# Shaping an antibody against a Pseudomonas DUF2188 protein

## The starting design and how it sits

The starting design is an antibody Fv set against a DUF2188 domain-containing protein from Pseudomonas. Every structure and binding outcome here is a computed prediction, and none is measured.

Target sequence: MPHFRVHYRKDGEPRQLDLGHPQATLAPHEAALAVLEHLRADAENSLALPPADAPAEAILRQAEVHGLTDIRVEELAS

Starting design: VH: QVQLVQSGAEVKKPGSSVKVSCKASGYTFSDYAMHWVRQAPGQGLEWMGIILLKKDFKYYNQRFKGRVTITADESTSTAYMELSSLRSEDTAVYYCARDDKKYGALLYWGQGTLVTVSS VL: DIVMTQTPLSLSVTPGQPASISCRSSQSVLLVKGINLLHWYLQKPGQSPQLLIYKASNRASGVPDRFSGSGSGTDFTLKISRVEAEDVGVYYCMQNKRYPFTFGQGTKLEIK

Co-folded model of the target and the binder:
Amino acid sequence: MPHFRVHYRKDGEPRQLDLGHPQATLAPHEAALAVLEHLRADAENSLALPPADAPAEAILRQAEVHGLTDIRVEELAS
Amino acid sequence: QVQLVQSGAEVKKPGSSVKVSCKASGYTFSDYAMHWVRQAPGQGLEWMGIILLKKDFKYYNQRFKGRVTITADESTSTAYMELSSLRSEDTAVYYCARDDKKYGALLYWGQGTLVTVSS
Amino acid sequence: DIVMTQTPLSLSVTPGQPASISCRSSQSVLLVKGINLLHWYLQKPGQSPQLLIYKASNRASGVPDRFSGSGSGTDFTLKISRVEAEDVGVYYCMQNKRYPFTFGQGTKLEIK
Repeated sequence: MPHFRVHYRKDGEPRQLDLGHPQATLAPHEAALAVLEHLRADAENSLALPPADAPAEAILRQAEVHGLTDIRVEELAS
Repeated sequence: QVQLVQSGAEVKKPGSSVKVSCKASGYTFSDYAMHWVRQAPGQGLEWMGIILLKKDFKYYNQRFKGRVTITADESTSTAYMELSSLRSEDTAVYYCARDDKKYGALLYWGQGTLVTVSS
Repeated sequence: DIVMTQTPLSLSVTPGQPASISCRSSQSVLLVKGINLLHWYLQKPGQSPQLLIYKASNRASGVPDRFSGSGSGTDFTLKISRVEAEDVGVYYCMQNKRYPFTFGQGTKLEIK
């Protein structure tokens, strides 16, 4: 299974998240959803995930509302 | 000591709007999200939307097709839910509910406001 | 939308006997790190809903220990070890993993 490193900022602070993803690429909105899911587990419980089938732009705008910026995806070597 | 006190029952005609208030006390109002949930007579619970004051964030259940508006007034610690273009199917008890950071669930509920839509 | 399906929709129980209510979700409500965003509420006659179980298995403050929750992912159960008269009402499961938040249809519990 391909692995990726998602680089992002949370309220301006640099962070990263490593994850496996079954597809050969991880789109920016898919990366944003993975980060939101991670933060939901550790953060305020009012921060729910957008619907899985929401448009990519809507997902990214919602991520920005929750403090996520500068999302970049790096494919990791196996 | 957390209390959510809602405005009184309303009778409305189809096509009009209703605005239900929810006055909060016993906590720092801006620190928690406020939700609205409704229940038609003899029916189950239906989530309508959320306002999250610190993030200036709102999300509405698309089932209402843009008819719902949720607002808040921090100076009075009061949340509002407005439902427009009322139909008879909107007859329900409307609840405000505050989530809880520890429980991650809707913990505190208002007493409910009956809105009756009839011609 | 995540659809929450409860079974049974109605339950009639002799006092002192156990009761069990199932809730199934159309999508997993499990987060990373093993957290299930599935909650149970009781609405007693004429009252607002009250939280019973949060995050699948944790009792809210003041909830008697005869109530327990279990399950993970898409399949959850609320159990009452010995039903009492005060347990009458409608039980709802609810997920808040993804917008919109959704409830099960409710299970009406009655004493026979």

Antibody residues carry the prefix H: for the heavy chain or L: for the light chain, numbered sequentially along each. Residues without a prefix belong to the target.

CDR-L1 lies against a target helix bearing E37, R40, A41 and D42. CDR-L3 reaches from that helix along the following loop, from A48 to A52, pairing its backbone with that of L49. CDR-H3 meets the same loop at N45 and S46, while CDR-H2 rests against the helical residues Q62 and V65.

Each round makes replacements in the working design, the best so far, and is judged against it.

## Around the R40 helix

Round 1. L:L31 rests against E37, R40 and A41. What does L:L31→E do?

Result: The variant ranks lower and cannot be placed reliably on the target, so the leucine stays. Glutamate probably offers too little nonpolar surface for this helix, and it would bring a negative charge near E37.

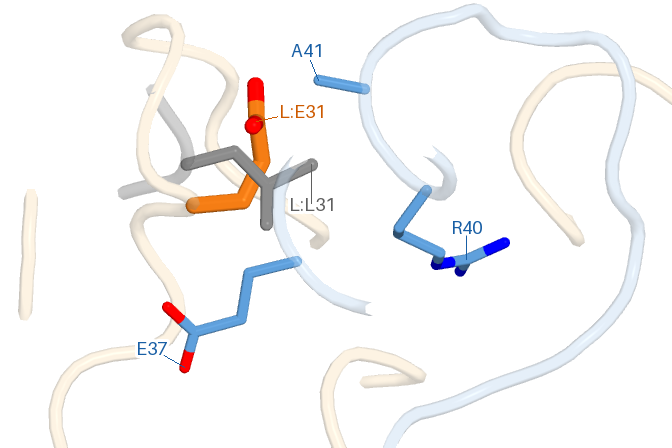
L:L31→E beside E37, R40 and A41, with the old side chain gray, the new one orange and target residues blue. In every panel, a dashed line is a polar contact in that particular model; the text follows the consensus of the predictions, so the two can differ.

Round 2. H:L52 only grazes S46 and H66, and L:N96 has a backbone hydrogen bond to R40. What follows from H:L52→E with L:N96→D?

Result: The pair is predicted to boost binding greatly, and it becomes the working design. L:D96 keeps the hydrogen bond and adds a salt bridge to R40, while H:E52 just brushes L47. Elsewhere, H:K101 now meets E44 and L:V32 meets H38. Pairing an acid with the arginine is a plausible cause, although neither replacement is tested alone.

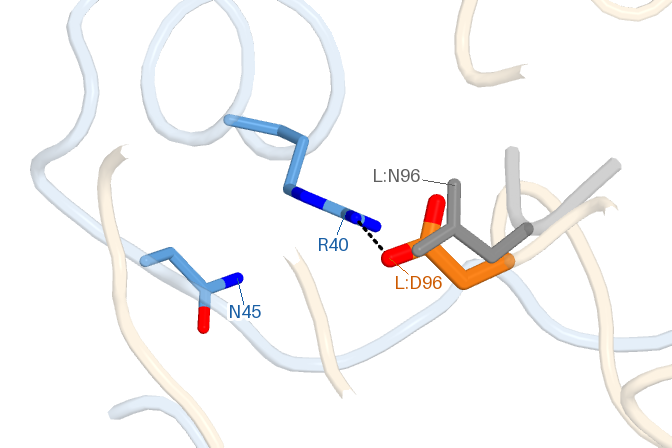
L:N96→D with target residues R40 and N45.

Round 3. H:D99 hydrogen-bonds to S46, and L:L31 still lies on E37, R40 and A41. How do H:D99→Y and L:L31→F fare together?

Result: They rank far lower and are dropped. With no dependable model of the complex, the cause is uncertain. The rings may crowd sites that suit smaller side chains, and the aspartate's bond to S46 is given up.

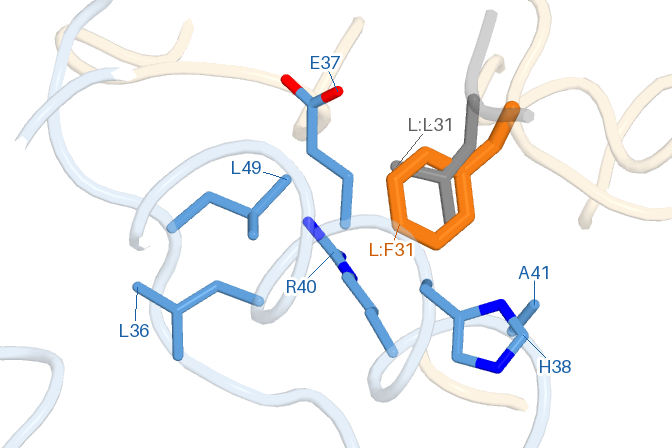
L:L31→F among target residues including E37, R40 and A41.

Round 4. L:K33 touches A41 and forms a salt bridge with D42, close to where L:L31 covers E37, R40 and A41. What comes of L:L31→T with L:K33→R?

Result: Predicted binding diminishes sharply, no trustworthy placement emerges, and neither replacement is kept. Arginine preserves the charge but changes the shape, while threonine is shorter and more polar than leucine. Either could spoil the fit to the helix.

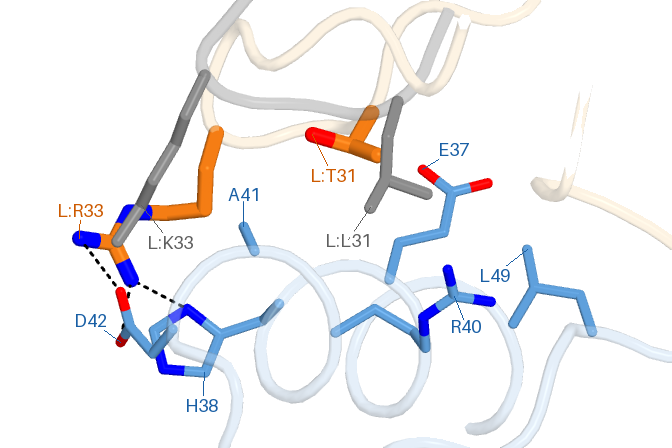
L:K33→R and L:L31→T near E37, R40, A41 and D42.

## The V65 patch and the light-chain loops

Round 5. In CDR-H2, H:F57 leans on V65. What is the effect of H:F57→L?

Result: This design ranks lower, so phenylalanine remains. Leucine still reaches V65, and the contacts alone do not explain the drop. A broad, flat ring may cover this nonpolar patch more fully.

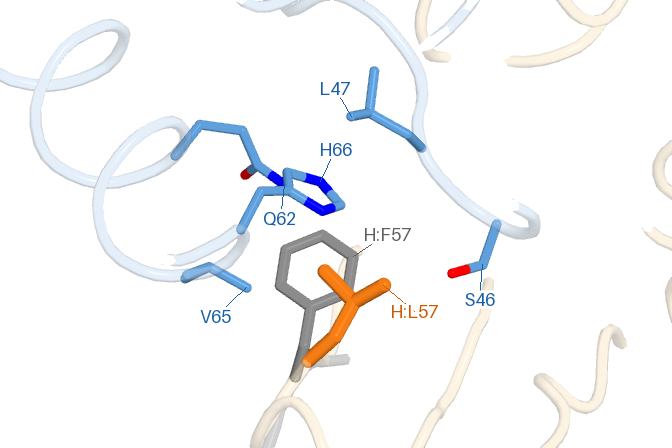
H:F57→L with target residues including L47, Q62 and V65.

Round 6. L:Y99 lies against A48 and hydrogen-bonds to its backbone, while its own backbone pairs with that of L49. L:L31 contacts E37, R40 and A41. Where does L:L31→F with L:Y99→H rank?

Result: It ranks much lower and is set aside, with no reliable bound structure. Histidine may cover A48 less well than tyrosine. However, L:L31→F also appears in round 3, and the loss cannot be assigned to either replacement.

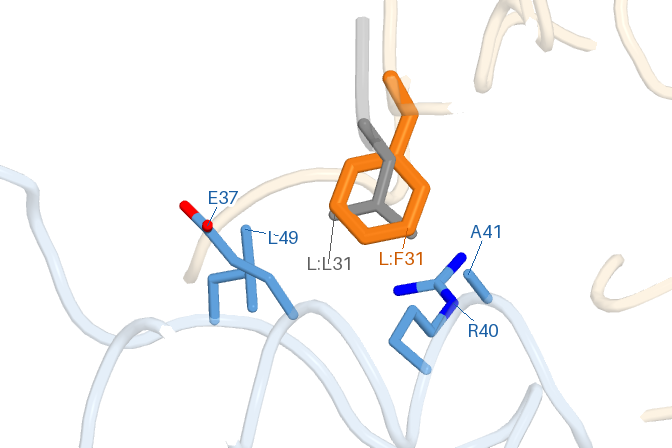
L:L31→F beside E37, R40, A41 and L49.

Round 7. L:V32 sits against E37 and H38, and L:D96 holds R40 through a salt bridge and a backbone hydrogen bond. What happens with L:V32→H and L:D96→K?

Result: The combination is predicted to diminish binding severely and is discarded. Its position on the target is uncertain. Lysine would face R40 with a like charge, a likely penalty, though the larger histidine may also fit the helix poorly.

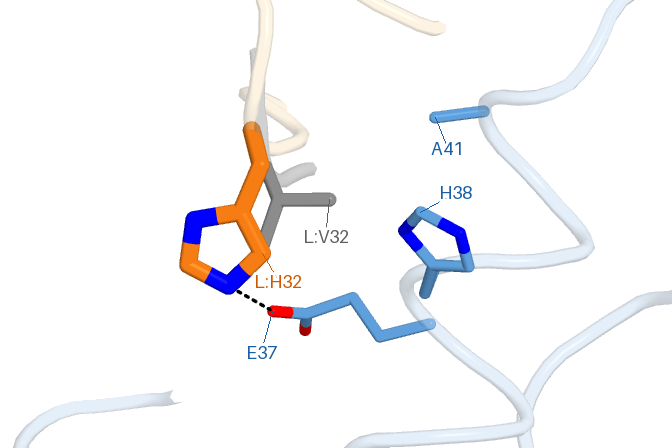
L:V32→H beside E37, H38 and A41.

Round 8. What if the only replacement is L:L31→Y, at the leucine touching E37, R40 and A41?

Result: The variant ranks far lower, again without a credible placement, and leucine is retained. This time the loss traces to a single ring. Together with round 1, it suggests that the site needs a side chain both nonpolar and moderate in size.

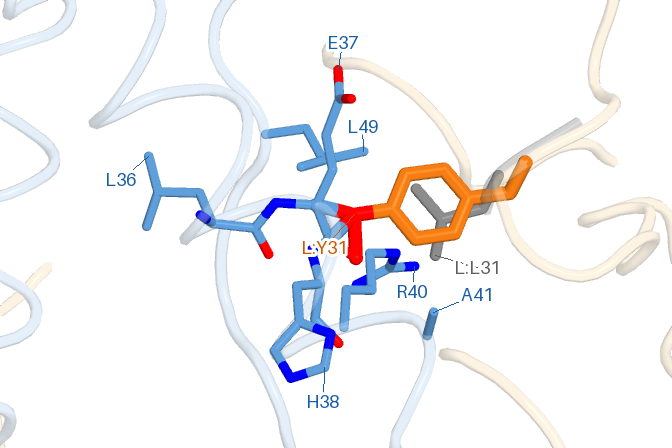
L:L31→Y among target residues including E37, R40 and A41.

## The S46 loop and the contacts at R40 and A48

Round 9. In CDR-H3, H:K101 lies against E44. How does H:K101→I compare?

Result: Isoleucine is predicted to boost binding and joins the working design. It contacts A43, E44, N45 and S46, and H:F57 gains a contact with L47. The lysine has no modelled salt bridge with E44, so its charge may contribute little. A compact, branched side chain seems to nestle better along this loop, since even polar residues offer carbon atoms to rest against.

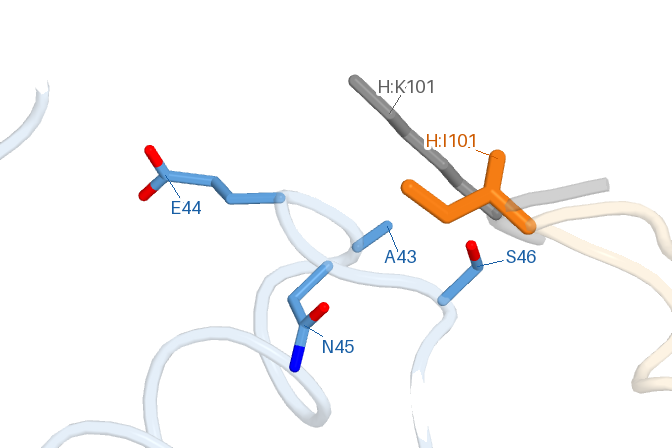
H:K101→I with A43, E44, N45 and S46.

Round 10. L:L37 of CDR-L1 touches R40. What does L:L37→F change?

Result: The ranking is essentially unchanged, and the working design keeps leucine. Phenylalanine also lies against R40, and H:K55 picks up a contact with L47. The site appears to accept either nonpolar side chain.

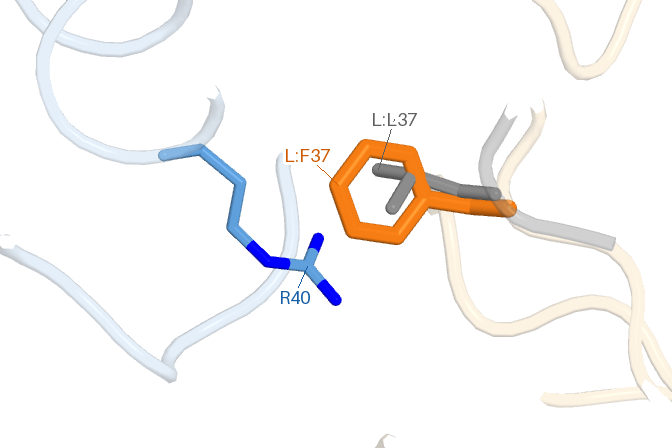
L:L37→F beside target residue R40.

Round 11. H:D99 makes a hydrogen bond to S46. How does the design respond to H:D99→L?

Result: Predicted binding diminishes, so aspartate stays. Leucine touches S46, but its side chain cannot form a hydrogen bond, which probably accounts for the loss. A nonpolar replacement thus helps at H:101 and hurts at nearby H:99, where the polar group has a specific partner.

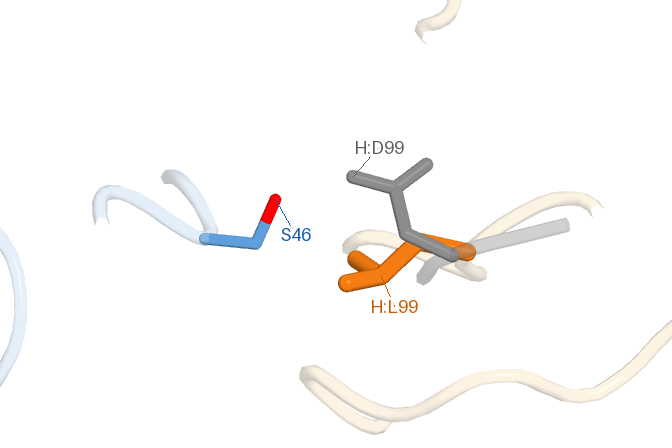
H:D99→L beside target residue S46.

Round 12. L:L37 contacts R40, and L:F101 of CDR-L3 rests on A48. What about L:L37→F together with L:F101→L?

Result: The pair ranks higher, and both replacements are carried forward. L:F37 stays on R40, while L:L101 scarcely reaches A48. Since L:L37→F alone makes little difference, the gain appears to need L:F101→L, by itself or in combination. The target contacts do not explain it, though exchanging ring and leucine might help the light-chain loops settle.

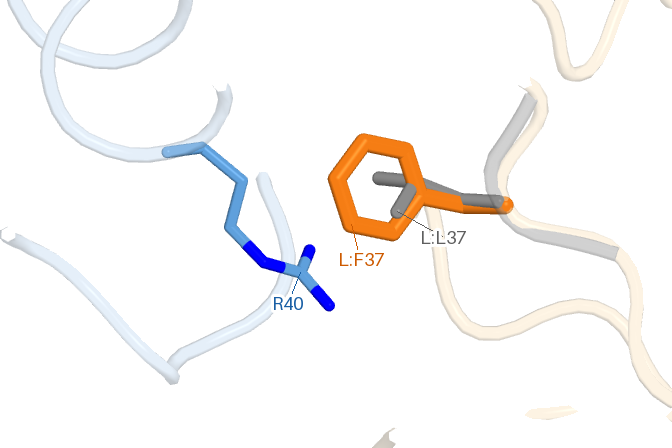
L:L37→F shown with R40 of the target.

## From the L49 loop to V65

Round 13. L:R98 lies along L49, P51 and A52 and hydrogen-bonds to the backbone of P50. L:Y99 covers A48 and bonds to the backbones of A48 and L49. What do L:R98→W and L:Y99→A do?

Result: They are predicted to diminish binding greatly and are not adopted. Tryptophan keeps L49 and A52 but loses P51 and the bond to P50, while alanine only skims L49 and P51. H:Y59 also loses its contact with P51, and L:K97 no longer rests against L49. The hold on this loop seems to loosen as a whole.

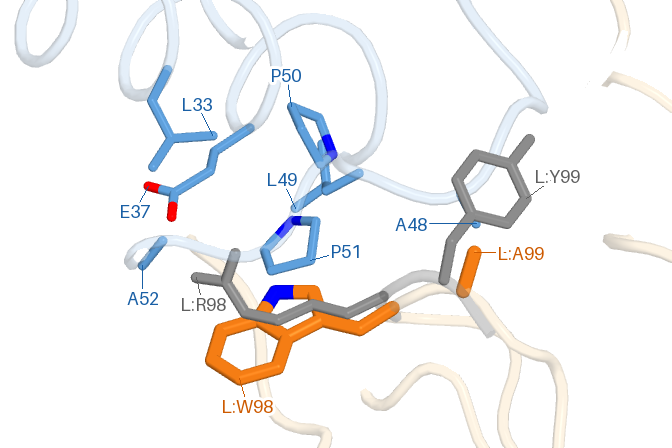
L:R98→W and L:Y99→A along the target stretch from A48 to A52.

Round 14. H:E52 now rests on L47, while L:R98 contacts L49, P51 and A52 and bonds to P50. How does H:E52→R with L:R98→K turn out?

Result: This variant ranks far lower, leaving the working design as it is. H:R52 hydrogen-bonds to the backbone of V65, but L:K98 makes only glancing contact with A48, L49, P50 and A52. Positive charge alone may not substitute for arginine's flat, hydrogen-bonding tip. The charge reversal at H:52 could also be responsible.

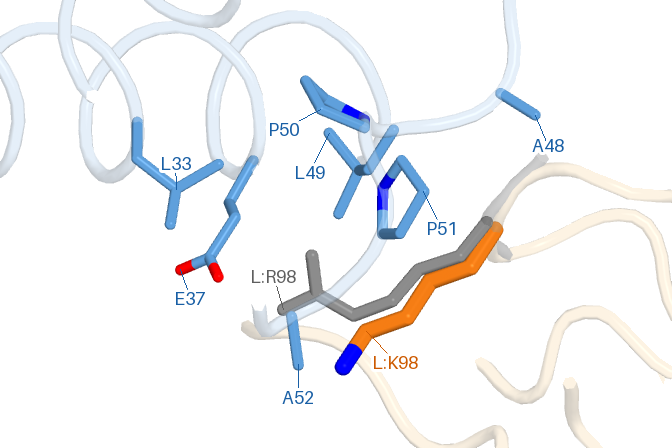
L:R98→K with target residues including A48, L49, P50 and A52.

Round 15. H:K55 leans on V65, and L:L31 on E37 and R40. What is the outcome of H:K55→F with L:L31→N?

Result: Predicted binding diminishes steeply, the complex cannot be modelled with confidence, and both replacements are dropped. A poor fit for polar asparagine would agree with the other results at L:31, but H:K55→F may share the blame.

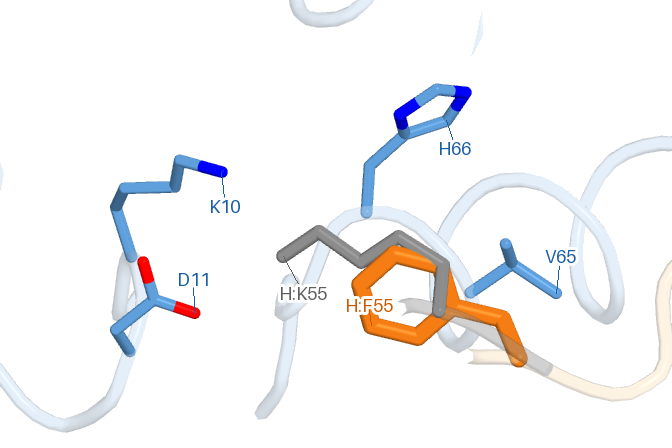
H:K55→F with K10, D11, V65 and H66.

Round 16. L:Y99 sits on A48 and bonds to the backbones of A48 and L49. Where does L:Y99→W leave the design?

Result: It ranks about level, and tyrosine stays. Tryptophan preserves those interactions, touches L47 and hydrogen-bonds to Q62. Meanwhile, H:Y59 loses P51 and L:R98 loses L49, so gains and losses may cancel.

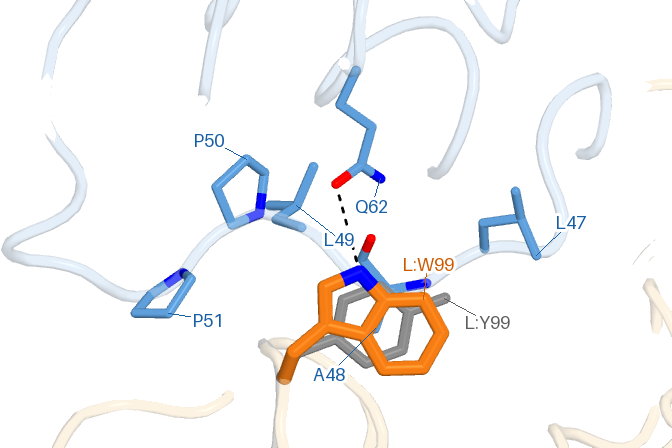
L:Y99→W among target residues including L47, A48, L49 and Q62.

Round 17. H:E52 contacts L47, and H:K55 contacts V65. What happens with H:E52→W and H:K55→F?

Result: The design ranks much lower and is not kept. The rings still meet L47 and V65, but the antibody shifts on the target, separating H:Y59 from P51 and H:I101 from N45. Added bulk or lost charge in CDR-H2 may disturb the wider fit.

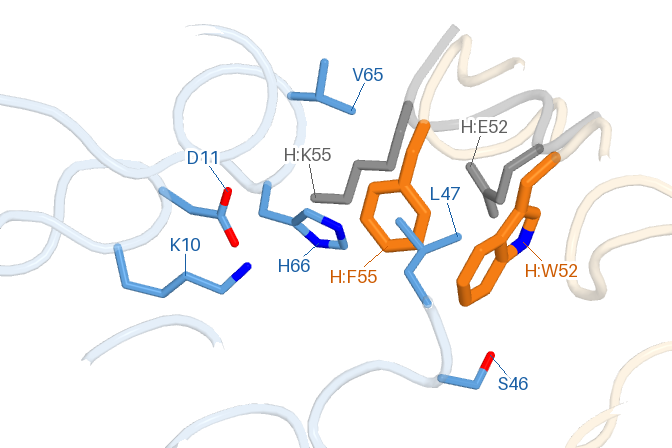
H:K55→F and H:E52→W with target residues including L47, V65 and H66.

## What the target wants from a binder

The best design is the one from round 12, which ranks far higher than the start and has a confidently predicted interface. It carries H:L52→E, H:K101→I, L:L37→F, L:N96→D and L:F101→L.

Final design: VH: QVQLVQSGAEVKKPGSSVKVSCKASGYTFSDYAMHWVRQAPGQGLEWMGIIELKKDFKYYNQRFKGRVTITADESTSTAYMELSSLRSEDTAVYYCARDDIKYGALLYWGQGTLVTVSS VL: DIVMTQTPLSLSVTPGQPASISCRSSQSVLLVKGINFLHWYLQKPGQSPQLLIYKASNRASGVPDRFSGSGSGTDFTLKISRVEAEDVGVYYCMQDKRYPLTFGQGTKLEIK

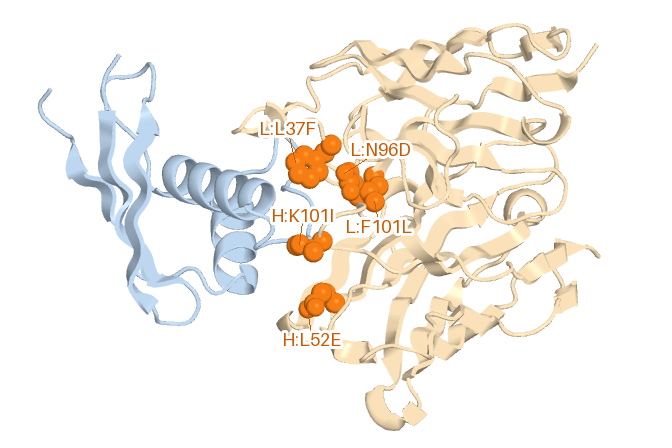
The whole final complex, with the target pale blue, the binder pale orange and side chains that differ from the start as orange spheres.

At the helix from E37 to D42, the predictions favor closely fitted nonpolar side chains alongside complementary charges. Leucine at L:31 stands out, since every variant replacing it ranks lower. Aspartate at L:96 pairs with R40 and lysine at L:33 with D42. L:37 accepts leucine or phenylalanine, and the best combination puts phenylalanine there with leucine at L:101.

Along the loop from A43 to A52, they favor isoleucine at H:101, a hydrogen-bonding aspartate at H:99, and a CDR-L3 that engages the target backbone, with arginine at L:98 and tyrosine or tryptophan at L:99. Near V65, phenylalanine is preferred to leucine at H:57.

The predictions argue against charged, polar or aromatic replacements at L:31 and against giving up the hydrogen bond to S46. On the less direct evidence of paired replacements, they also discourage a positive charge at L:96, a small side chain at L:99, and bulky rings at both H:52 and H:55.